The binder covered a largely helical surface of GlnR, an HTH-type transcriptional regulator from Actinomycetes, where leucines and methionines formed a nonpolar patch among charged side chains. It was a minibinder of 69 residues that met this surface with two helices. All structures and binding effects described here were computed, and experiments might show something different.

Target sequence: MLIGKLAEASGVSPRSLRYYEEQGLIRSDRTFGGWRDFDPSTVERVVMIQHLFAAGLSSLTIGELLPCLEASPEERTGVMERLLAEEVERLEAKRRDLDREIDTLQALRSDVALPDRTNH

Starting binder sequence: SSEEYFESFLELLAILVRRALEDAAEIVREAGDEEGAEAILERGEEALARLVEQLREEFRRVEEEYRRQ

Co-folded model of the target and the binder:
Amino acid sequence: MLIGKLAEASGVSPRSLRYYEEQGLIRSDRTFGGWRDFDPSTVERVVMIQHLFAAGLSSLTIGELLPCLEASPEERTGVMERLLAEEVERLEAKRRDLDREIDTLQALRSDVALPDRTNH
Amino acid sequence: SSEEYFESFLELLAILVRRALEDAAEIVREAGDEEGAEAILERGEEALARLVEQLREEFRRVEEEYRRQ
Repeated sequence: MLIGKLAEASGVSPRSLRYYEEQGLIRSDRTFGGWRDFDPSTVERVVMIQHLFAAGLSSLTIGELLPCLEASPEERTGVMERLLAEEVERLEAKRRDLDREIDTLQALRSDVALPDRTNH
Repeated sequence: SSEEYFESFLELLAILVRRALEDAAEIVREAGDEEGAEAILERGEEALARLVEQLREEFRRVEEEYRRQ
């Protein structure tokens, strides 16, 4: 379907659809006349992408989810495990960063709380 | 099963959506807009709930269509 039909079916403006294509979130083929031709299944993907943007996700984060949607049955377990492991690794790194910040603040609290410390 | 895979996908989706909402709210909070930060979280959770329900309905529809073929 052409971009105008996709926009009507999904409720997403043609400008946003071009942006989605630029970000690699949807794909089109070219007609012999040079127009963008989208597979009809793209309507459901565009609706999902719109909701993800409305929920505050970046195009980068939305792109992280697409492998799950495009995975063949043979790929599904491996793709899901990889994406889950990546998120666990991110959270663990964030936890280590927070632990360092807390340790710094606790050291400062100990300095301030020492009873024989003298500030003139 | 495809149903189990789909539910795992929804759980991953919710995790990533909430991560993005928290990041966005933190930026707004650091700019001094506490009300804007809370609005992002509240509206974001509502949008996530609607999205999950929409995706469940789409999954049921696609599965029914596949069985007819």

Each variant was made from the template, meaning the best design up to that point, and compared with it. The starting binder was the first template.

The model suggested that V17L hindered recognition of the target. Val17, on the binder's first helix, had rested against the target's Leu57. Leucine kept the nonpolar character but added a carbon, so shape may have mattered, although the variant could not be placed reliably enough to tell.

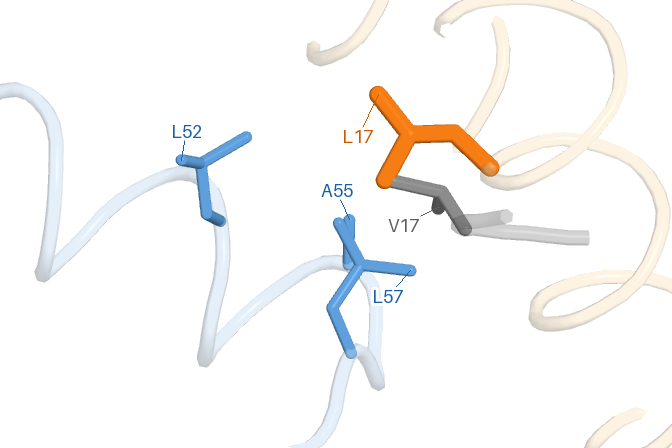
V17L, with the old side chain in gray, the new one in orange, and target residues Leu52, Ala55 and Leu57 in blue. The close-ups each come from a single predicted structure, whose polar contacts are dashed; the text goes by what most predictions agree on, which may be fewer bonds.

The R19Q form of the binder was predicted to grip less tightly. Arg19, also on the first helix, had formed salt bridges with the target's Glu64 and Glu87, despite lying against its like-charged Arg90. Neutral glutamine could not supply those bridges, and its own contacts were uncertain.

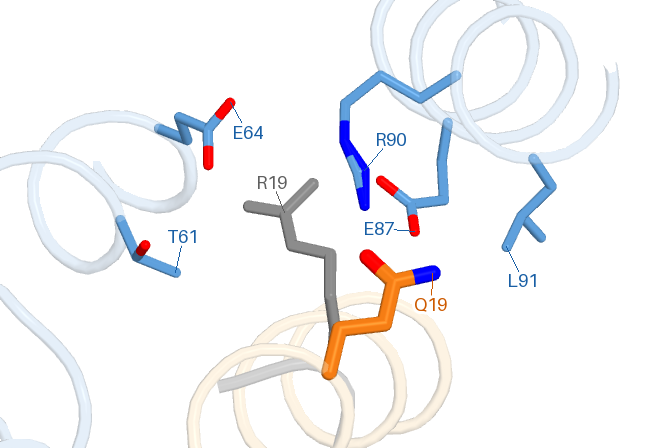
R19Q laid onto the template's pose, near target residues Glu64, Glu87 and Arg90.

The modelled grip of the I15K variant loosened. The binder's Ile15 had leaned on the target's Glu87. Lysine could in principle have paired with that acid, but no dependable structure emerged to show such a pairing.

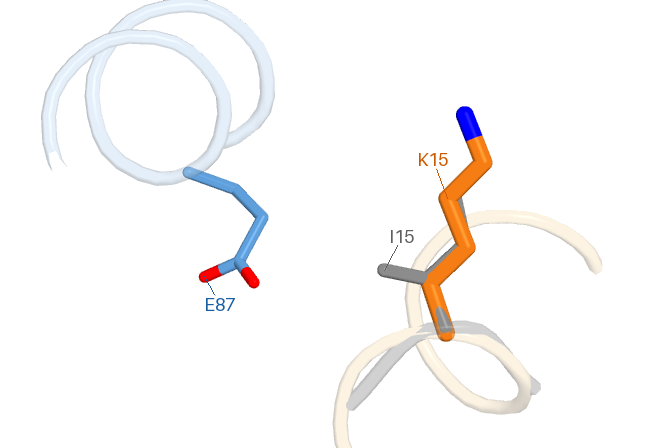
I15K laid onto the template's pose, beside the target's Glu87.

Grafting L12V onto the template weakened its predicted grip. Leu12 had reached from the first helix to the target's Leu65, Met80 and Leu83. Valine's shorter reach and lower helix propensity were both plausible causes, though the bound arrangement was unresolved.

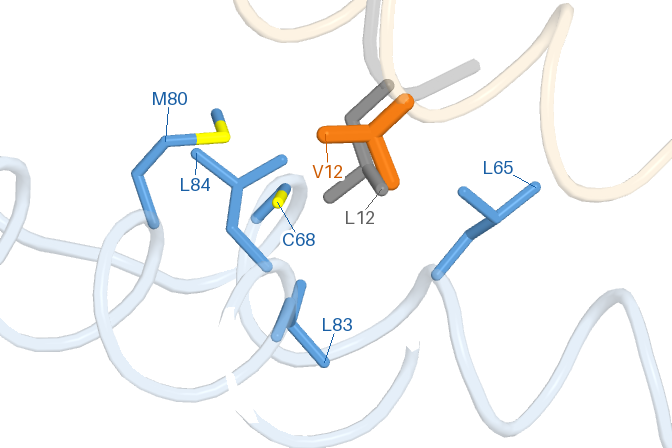
L12V among target residues Leu65, Met80 and Leu83.

Y5V, F9I and I15H were evaluated together and hurt computed binding. The binder's Tyr5 had hydrogen-bonded to the backbone of the target's Cys68 and touched its Arg76 and Met80, while binder Phe9 had covered target Leu65, Cys68 and Leu69. Both rings were removed along with the isoleucine beside target Glu87, so no single change could be blamed. The new contacts were unclear.

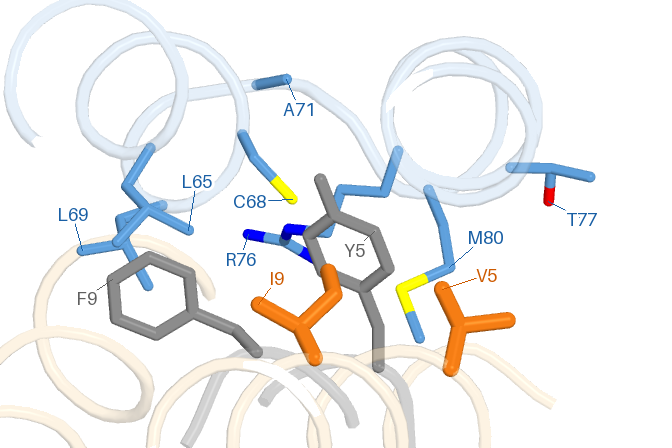
F9I and Y5V near target residues Leu65, Cys68, Leu69, Arg76 and Met80.

According to the model, S8F, V17L and Q54F jointly impaired recognition. The binder's small Ser8 had sat against target Met80, and Gln54, on its second helix, had made a hydrogen bond to target His51 that phenylalanine could not reproduce. The variant had no trustworthy placement, and since V17L had already done worse alone, it said little about either phenylalanine.

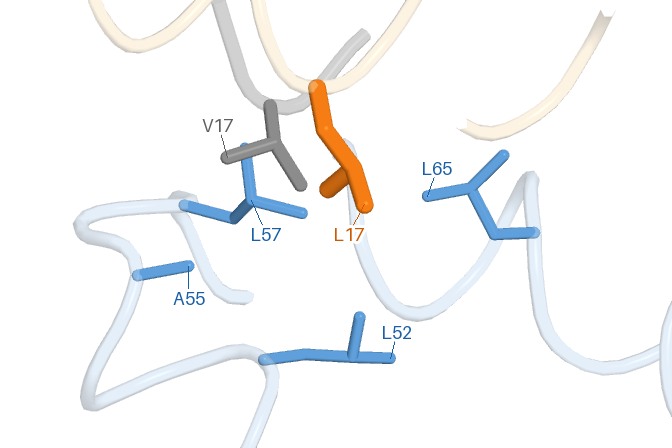
V17L in the combined variant, with target residues Leu52, Ala55, Leu57 and Leu65.

The form carrying F9R, A20V and A47G was expected to hold the target less tightly. Of the three original binder residues, only Phe9 had made steady contact. A charge facing the target's Leu65 and Leu69 may have been costly, as may a flexible glycine in the binder's second helix, but the structure was too uncertain to decide.

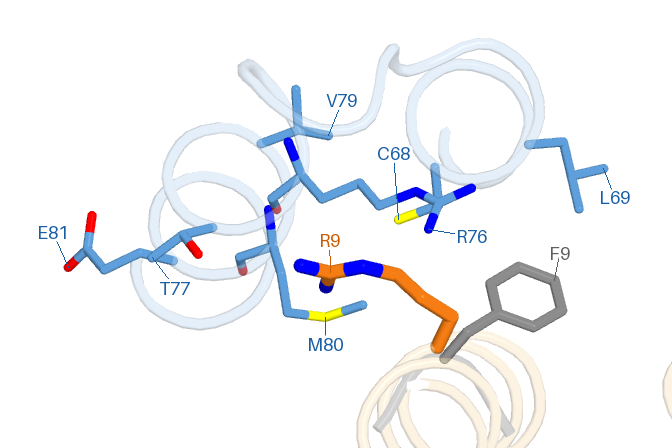
F9R laid onto the template's pose, near target residues Cys68, Leu69, Arg76 and Met80.

With L55R, the predicted grip slackened. Leu55 on the second helix had lain against the target's Met48. The model found no convincing fit for the variant, perhaps because a charged group suited that nonpolar neighbor poorly.

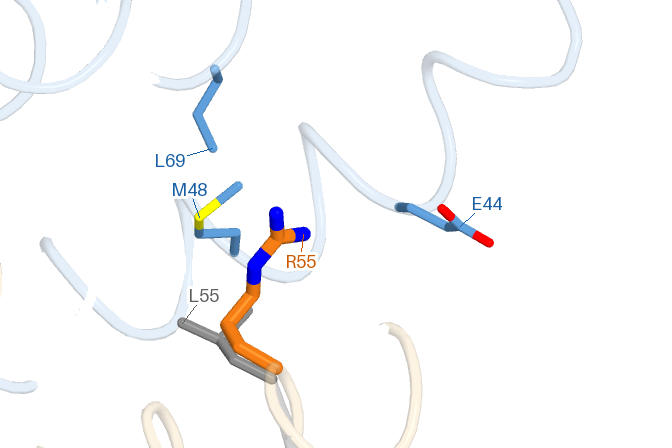
L55R laid onto the template's pose, with target residues Glu44, Met48 and Leu69.

Adding I15R, L51Y and V62S to the template loosened its modelled hold. The binder's Ile15 and Leu51 had met the target's Glu87 and His51 respectively, while binder Val62 had only grazed target Glu44. All three aliphatic side chains became more polar, and without a reliable complex the contacts offered no explanation.

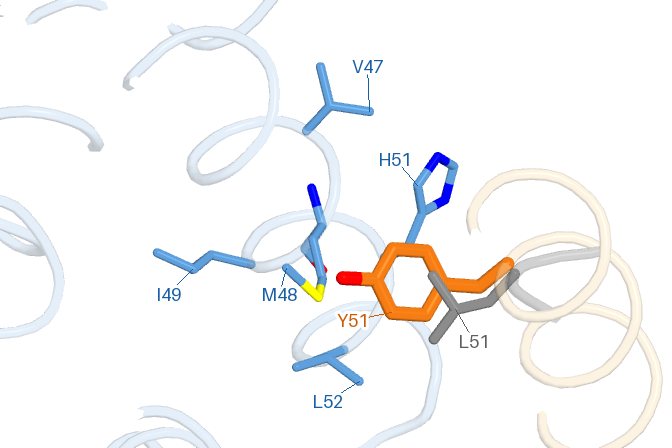
L51Y from the combined variant, laid onto the template's pose near target residues Met48, His51 and Leu52.

Binding was computed for Y5L, F9L and L55M, which together reduced it. The replacements were all nonpolar, but the binder lost its two rings beside target Cys68 and the hydroxyl that bonded to that residue's backbone, and a more flexible side chain replaced the leucine against target Met48. Although the pose was doubtful, nonpolar character alone seemed insufficient across these positions.

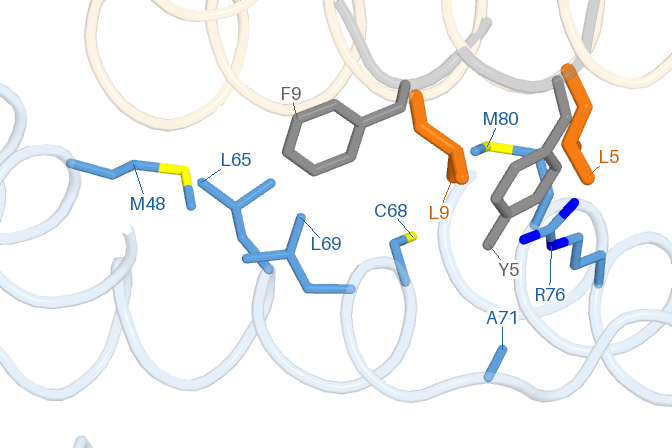
F9L and Y5L laid onto the template's pose, near target residues Leu65, Cys68, Leu69 and Met80.

The model indicated that R19K hindered recognition. Lysine retained the charge that had paired with the target's Glu64 and Glu87, yet gave no settled binding mode. Taken with R19Q, this suggested that arginine's reach or its broad hydrogen-bonding head mattered beyond charge.

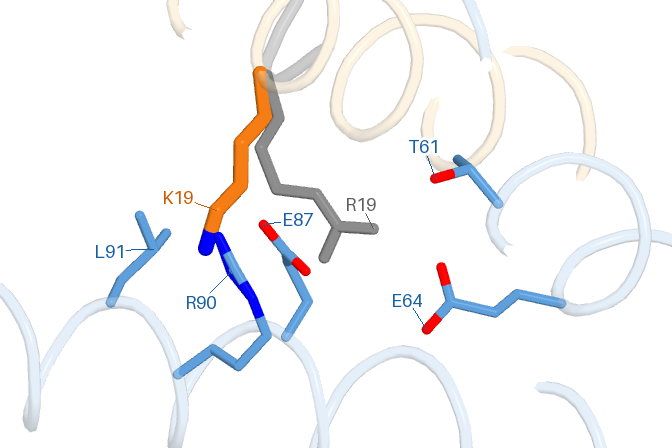
R19K laid onto the template's pose, near target residues Glu64, Glu87 and Arg90.

The L51Y form, with no accompanying change, had a weaker predicted grip. Tyrosine may have been too bulky where the binder's Leu51 had fitted against the target's His51, though its position could not be established.

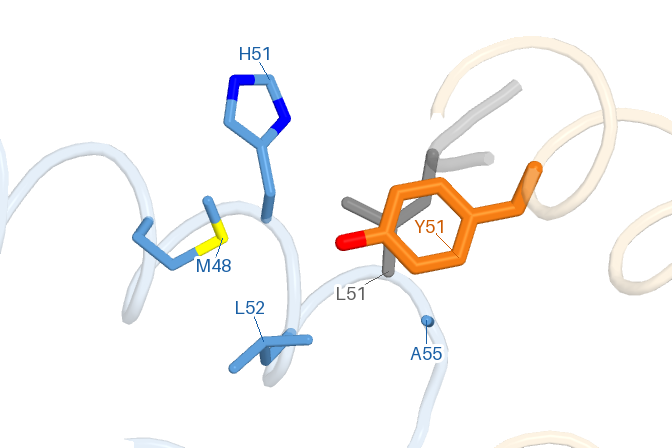
L51Y with target residues Met48, His51, Leu52 and Ala55.

The computed grip of the variant combining L16W, R19W and Q54H loosened. Large rings replaced the leucine against target Leu65 and the arginine bridging target Glu64 and Glu87, while the hydrogen-bond partner of target His51 also changed. No firm structure resulted, and the earlier single changes suggested that losing the arginine could have been enough.

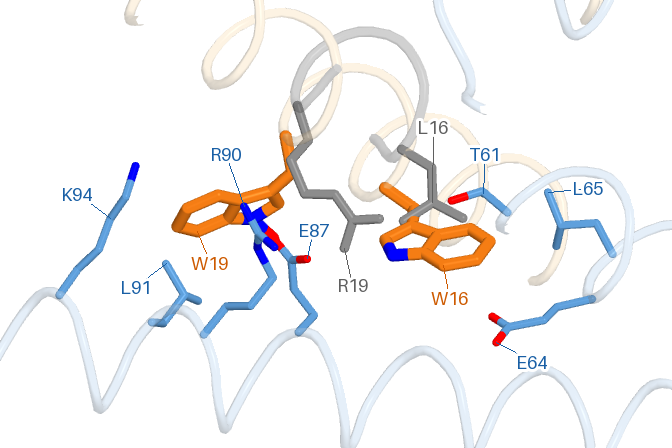
L16W and R19W near target residues Glu64, Leu65, Glu87 and Arg90.

Grafting L21H onto the template greatly improved its predicted grip. Leu21, on the first helix, had made no steady contact, and histidine only brushed the target's Ala55 and Gly56. Elsewhere, binder Ser2 gained a hydrogen bond to target Arg76, and binder Phe9 and Leu55 picked up target Met80 and Leu69 respectively. The binder's Ser8 and Leu12 drew back from target Met80, and Leu12 also left target Leu65. The histidine's own contacts hardly explained so large a gain, which may have come from a shift in how the binder sat. This variant became the template.

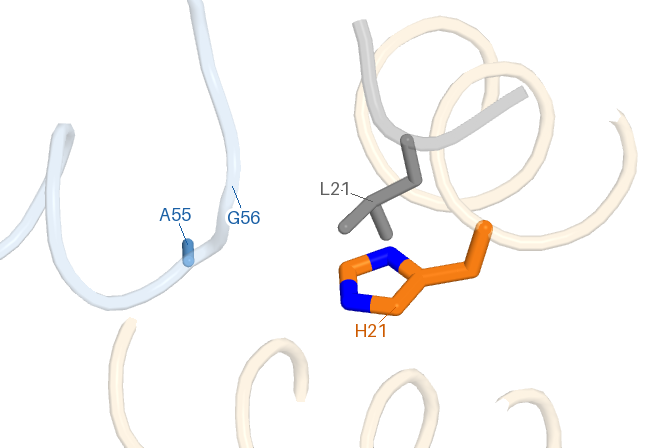
L21H beside target residues Ala55 and Gly56.

The model suggested that Q54Y enhanced recognition. In this template, the binder's Gln54 had rested only on the target's His51, whereas tyrosine also spread over the target's Val47 and Met48. The broad ring probably covered that nonpolar surface better. Binder Arg61 gained a salt bridge to target Glu44, although packing was lost between binder Tyr5 and target Cys68, and between binder Leu55 and Glu58 and target Met48. Q54Y was carried forward with L21H.

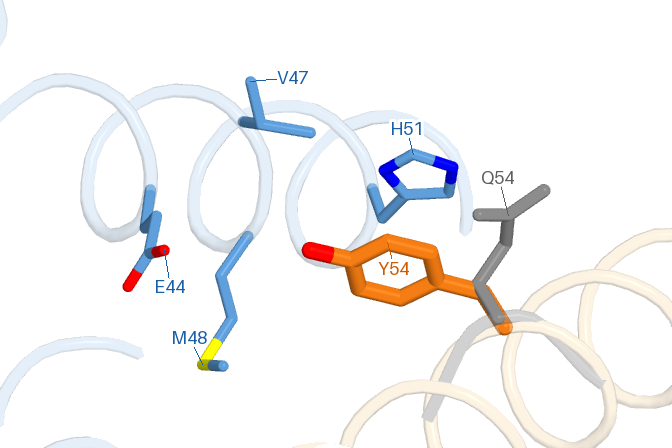
Q54Y with target residues Glu44, Val47, Met48 and His51.

The form with Y5E, S8Y and Y54L was predicted to grip far less tightly. At binder position 5, glutamate hydrogen-bonded to target Thr77 but gave up tyrosine's bond to the Cys68 backbone and its packing against Arg76 and Met80. Binder Tyr8 skimmed target Met80 much as serine had, and Leu54 kept target His51 while losing Val47 and Met48. The binder's links from Ser2 to target Arg76 and from Arg61 to target Glu44 also disappeared, despite some added packing along the first helix. Removing the two existing tyrosines was a likely cause, though their shares could not be separated. The template stayed as it was.

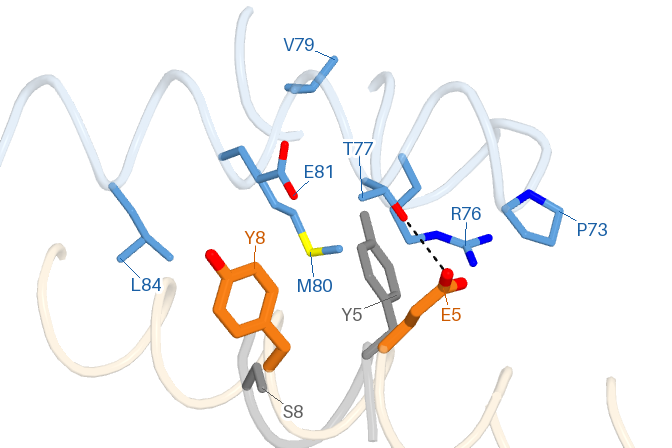
Y5E and S8Y near target residues Arg76, Thr77 and Met80.

The modelled grip of the Y66M variant neither tightened nor loosened appreciably. Tyr66, near the end of the second helix, had lain on the target's Pro73, and methionine found no lasting partner. That contact therefore seemed to contribute little, and the change was not kept.

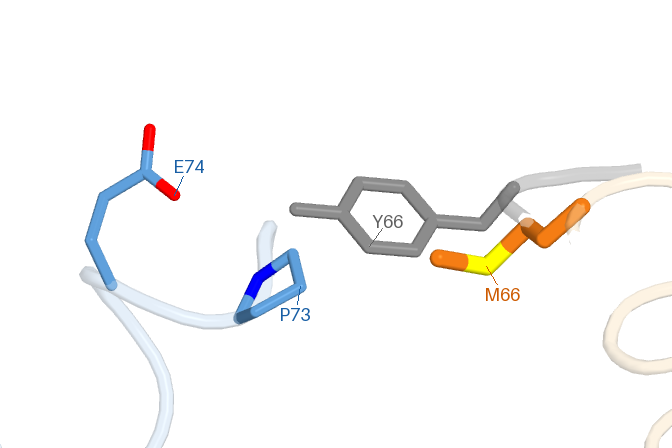
Y66M with target residues Pro73 and Glu74.

Introducing A47D left the template's predicted grip about the same. The binder's Ala47 had lightly touched the target's Ala54 and Ala55. Aspartate sat more firmly against Ala55, but the salt bridge from binder Arg61 to target Glu44 was lost, possibly offsetting that gain. Alanine was retained.

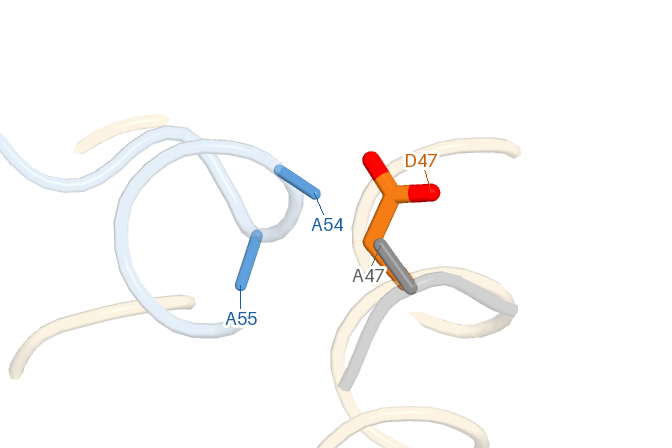
A47D beside target residues Ala54 and Ala55.

Binding was evaluated for E58W, F59W and V62R, which together were predicted to help it. On the second helix, Glu58 and Val62 had lacked steady contacts, and Phe59 had scarcely reached the target's Arg76. Trp58 now lay across the target's Glu44, Met48 and Leu69, and Trp59 rested against its Arg76. Binder Arg62 hydrogen-bonded to the backbone of target Leu69 and Glu70, though it came near the like charge of Arg76. Binder Tyr5 regained its packing on target Cys68, while the binder's Ser2 hydrogen bond and Arg61 salt bridge were lost. Wider coverage by the second helix probably outweighed those losses, but the credit belonged to the set, and all three changes were kept.

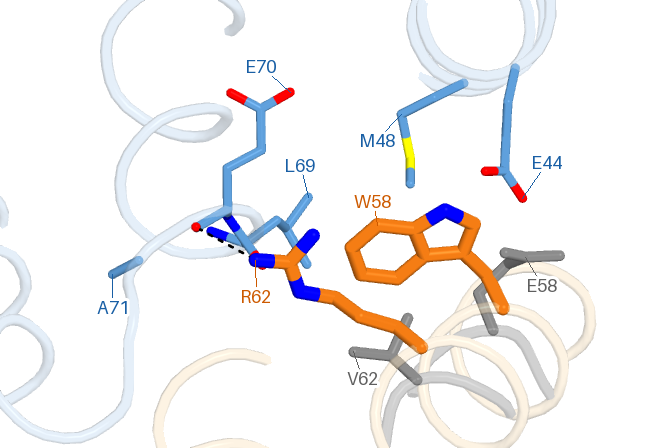
V62R and E58W with target residues Glu44, Met48, Leu69 and Glu70.

The best design overall carried L21H, Q54Y, E58W, F59W and V62R. Its predicted binding was far better than that of the starting binder, and its interface was modelled with confidence.

Final binder sequence: SSEEYFESFLELLAILVRRAHEDAAEIVREAGDEEGAEAILERGEEALARLVEYLREWWRRREEEYRRQ

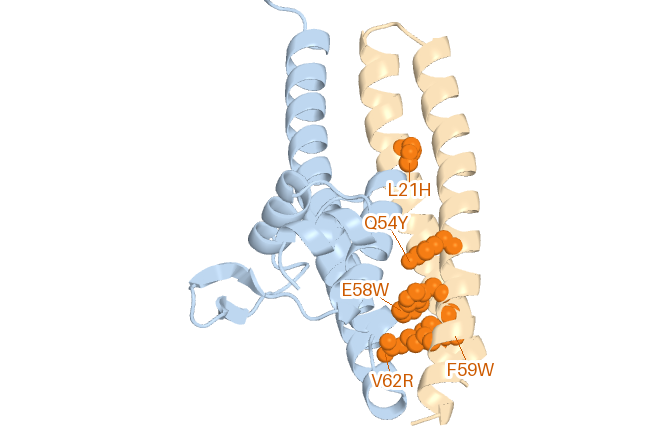
The whole final complex, with the target in pale blue, the binder in pale orange, and side chains that differ from the start as orange spheres.

On the binder's first helix, the predictions favored aromatic side chains at positions 5 and 9, covering the target around Cys68 and Met80, with a tyrosine at 5 to bond to the Cys68 backbone. That evidence came only from combined changes. Aliphatic Leu12, Leu16 and Val17 met the target's leucines, and arginine at 19, paired with target Glu87, was preferred to lysine or glutamine. Histidine was strongly preferred to leucine at 21, although it made little direct contact.

On the second helix, the predictions favored leucines at 51 and 55 and tyrosine at 54, over the target surface around Met48 and His51. They also favored, as a group, tryptophans at 58 and 59 and an arginine at 62 that reached the target's backbone. Binder positions 47 and 66 tolerated aspartate and methionine respectively. The changes to avoid, by these predictions, were valine at 12, lysine at 15, leucine at 17, tyrosine at 51, arginine at 55, loss of Arg19, and combinations that stripped the rings from positions 5, 9 or 54.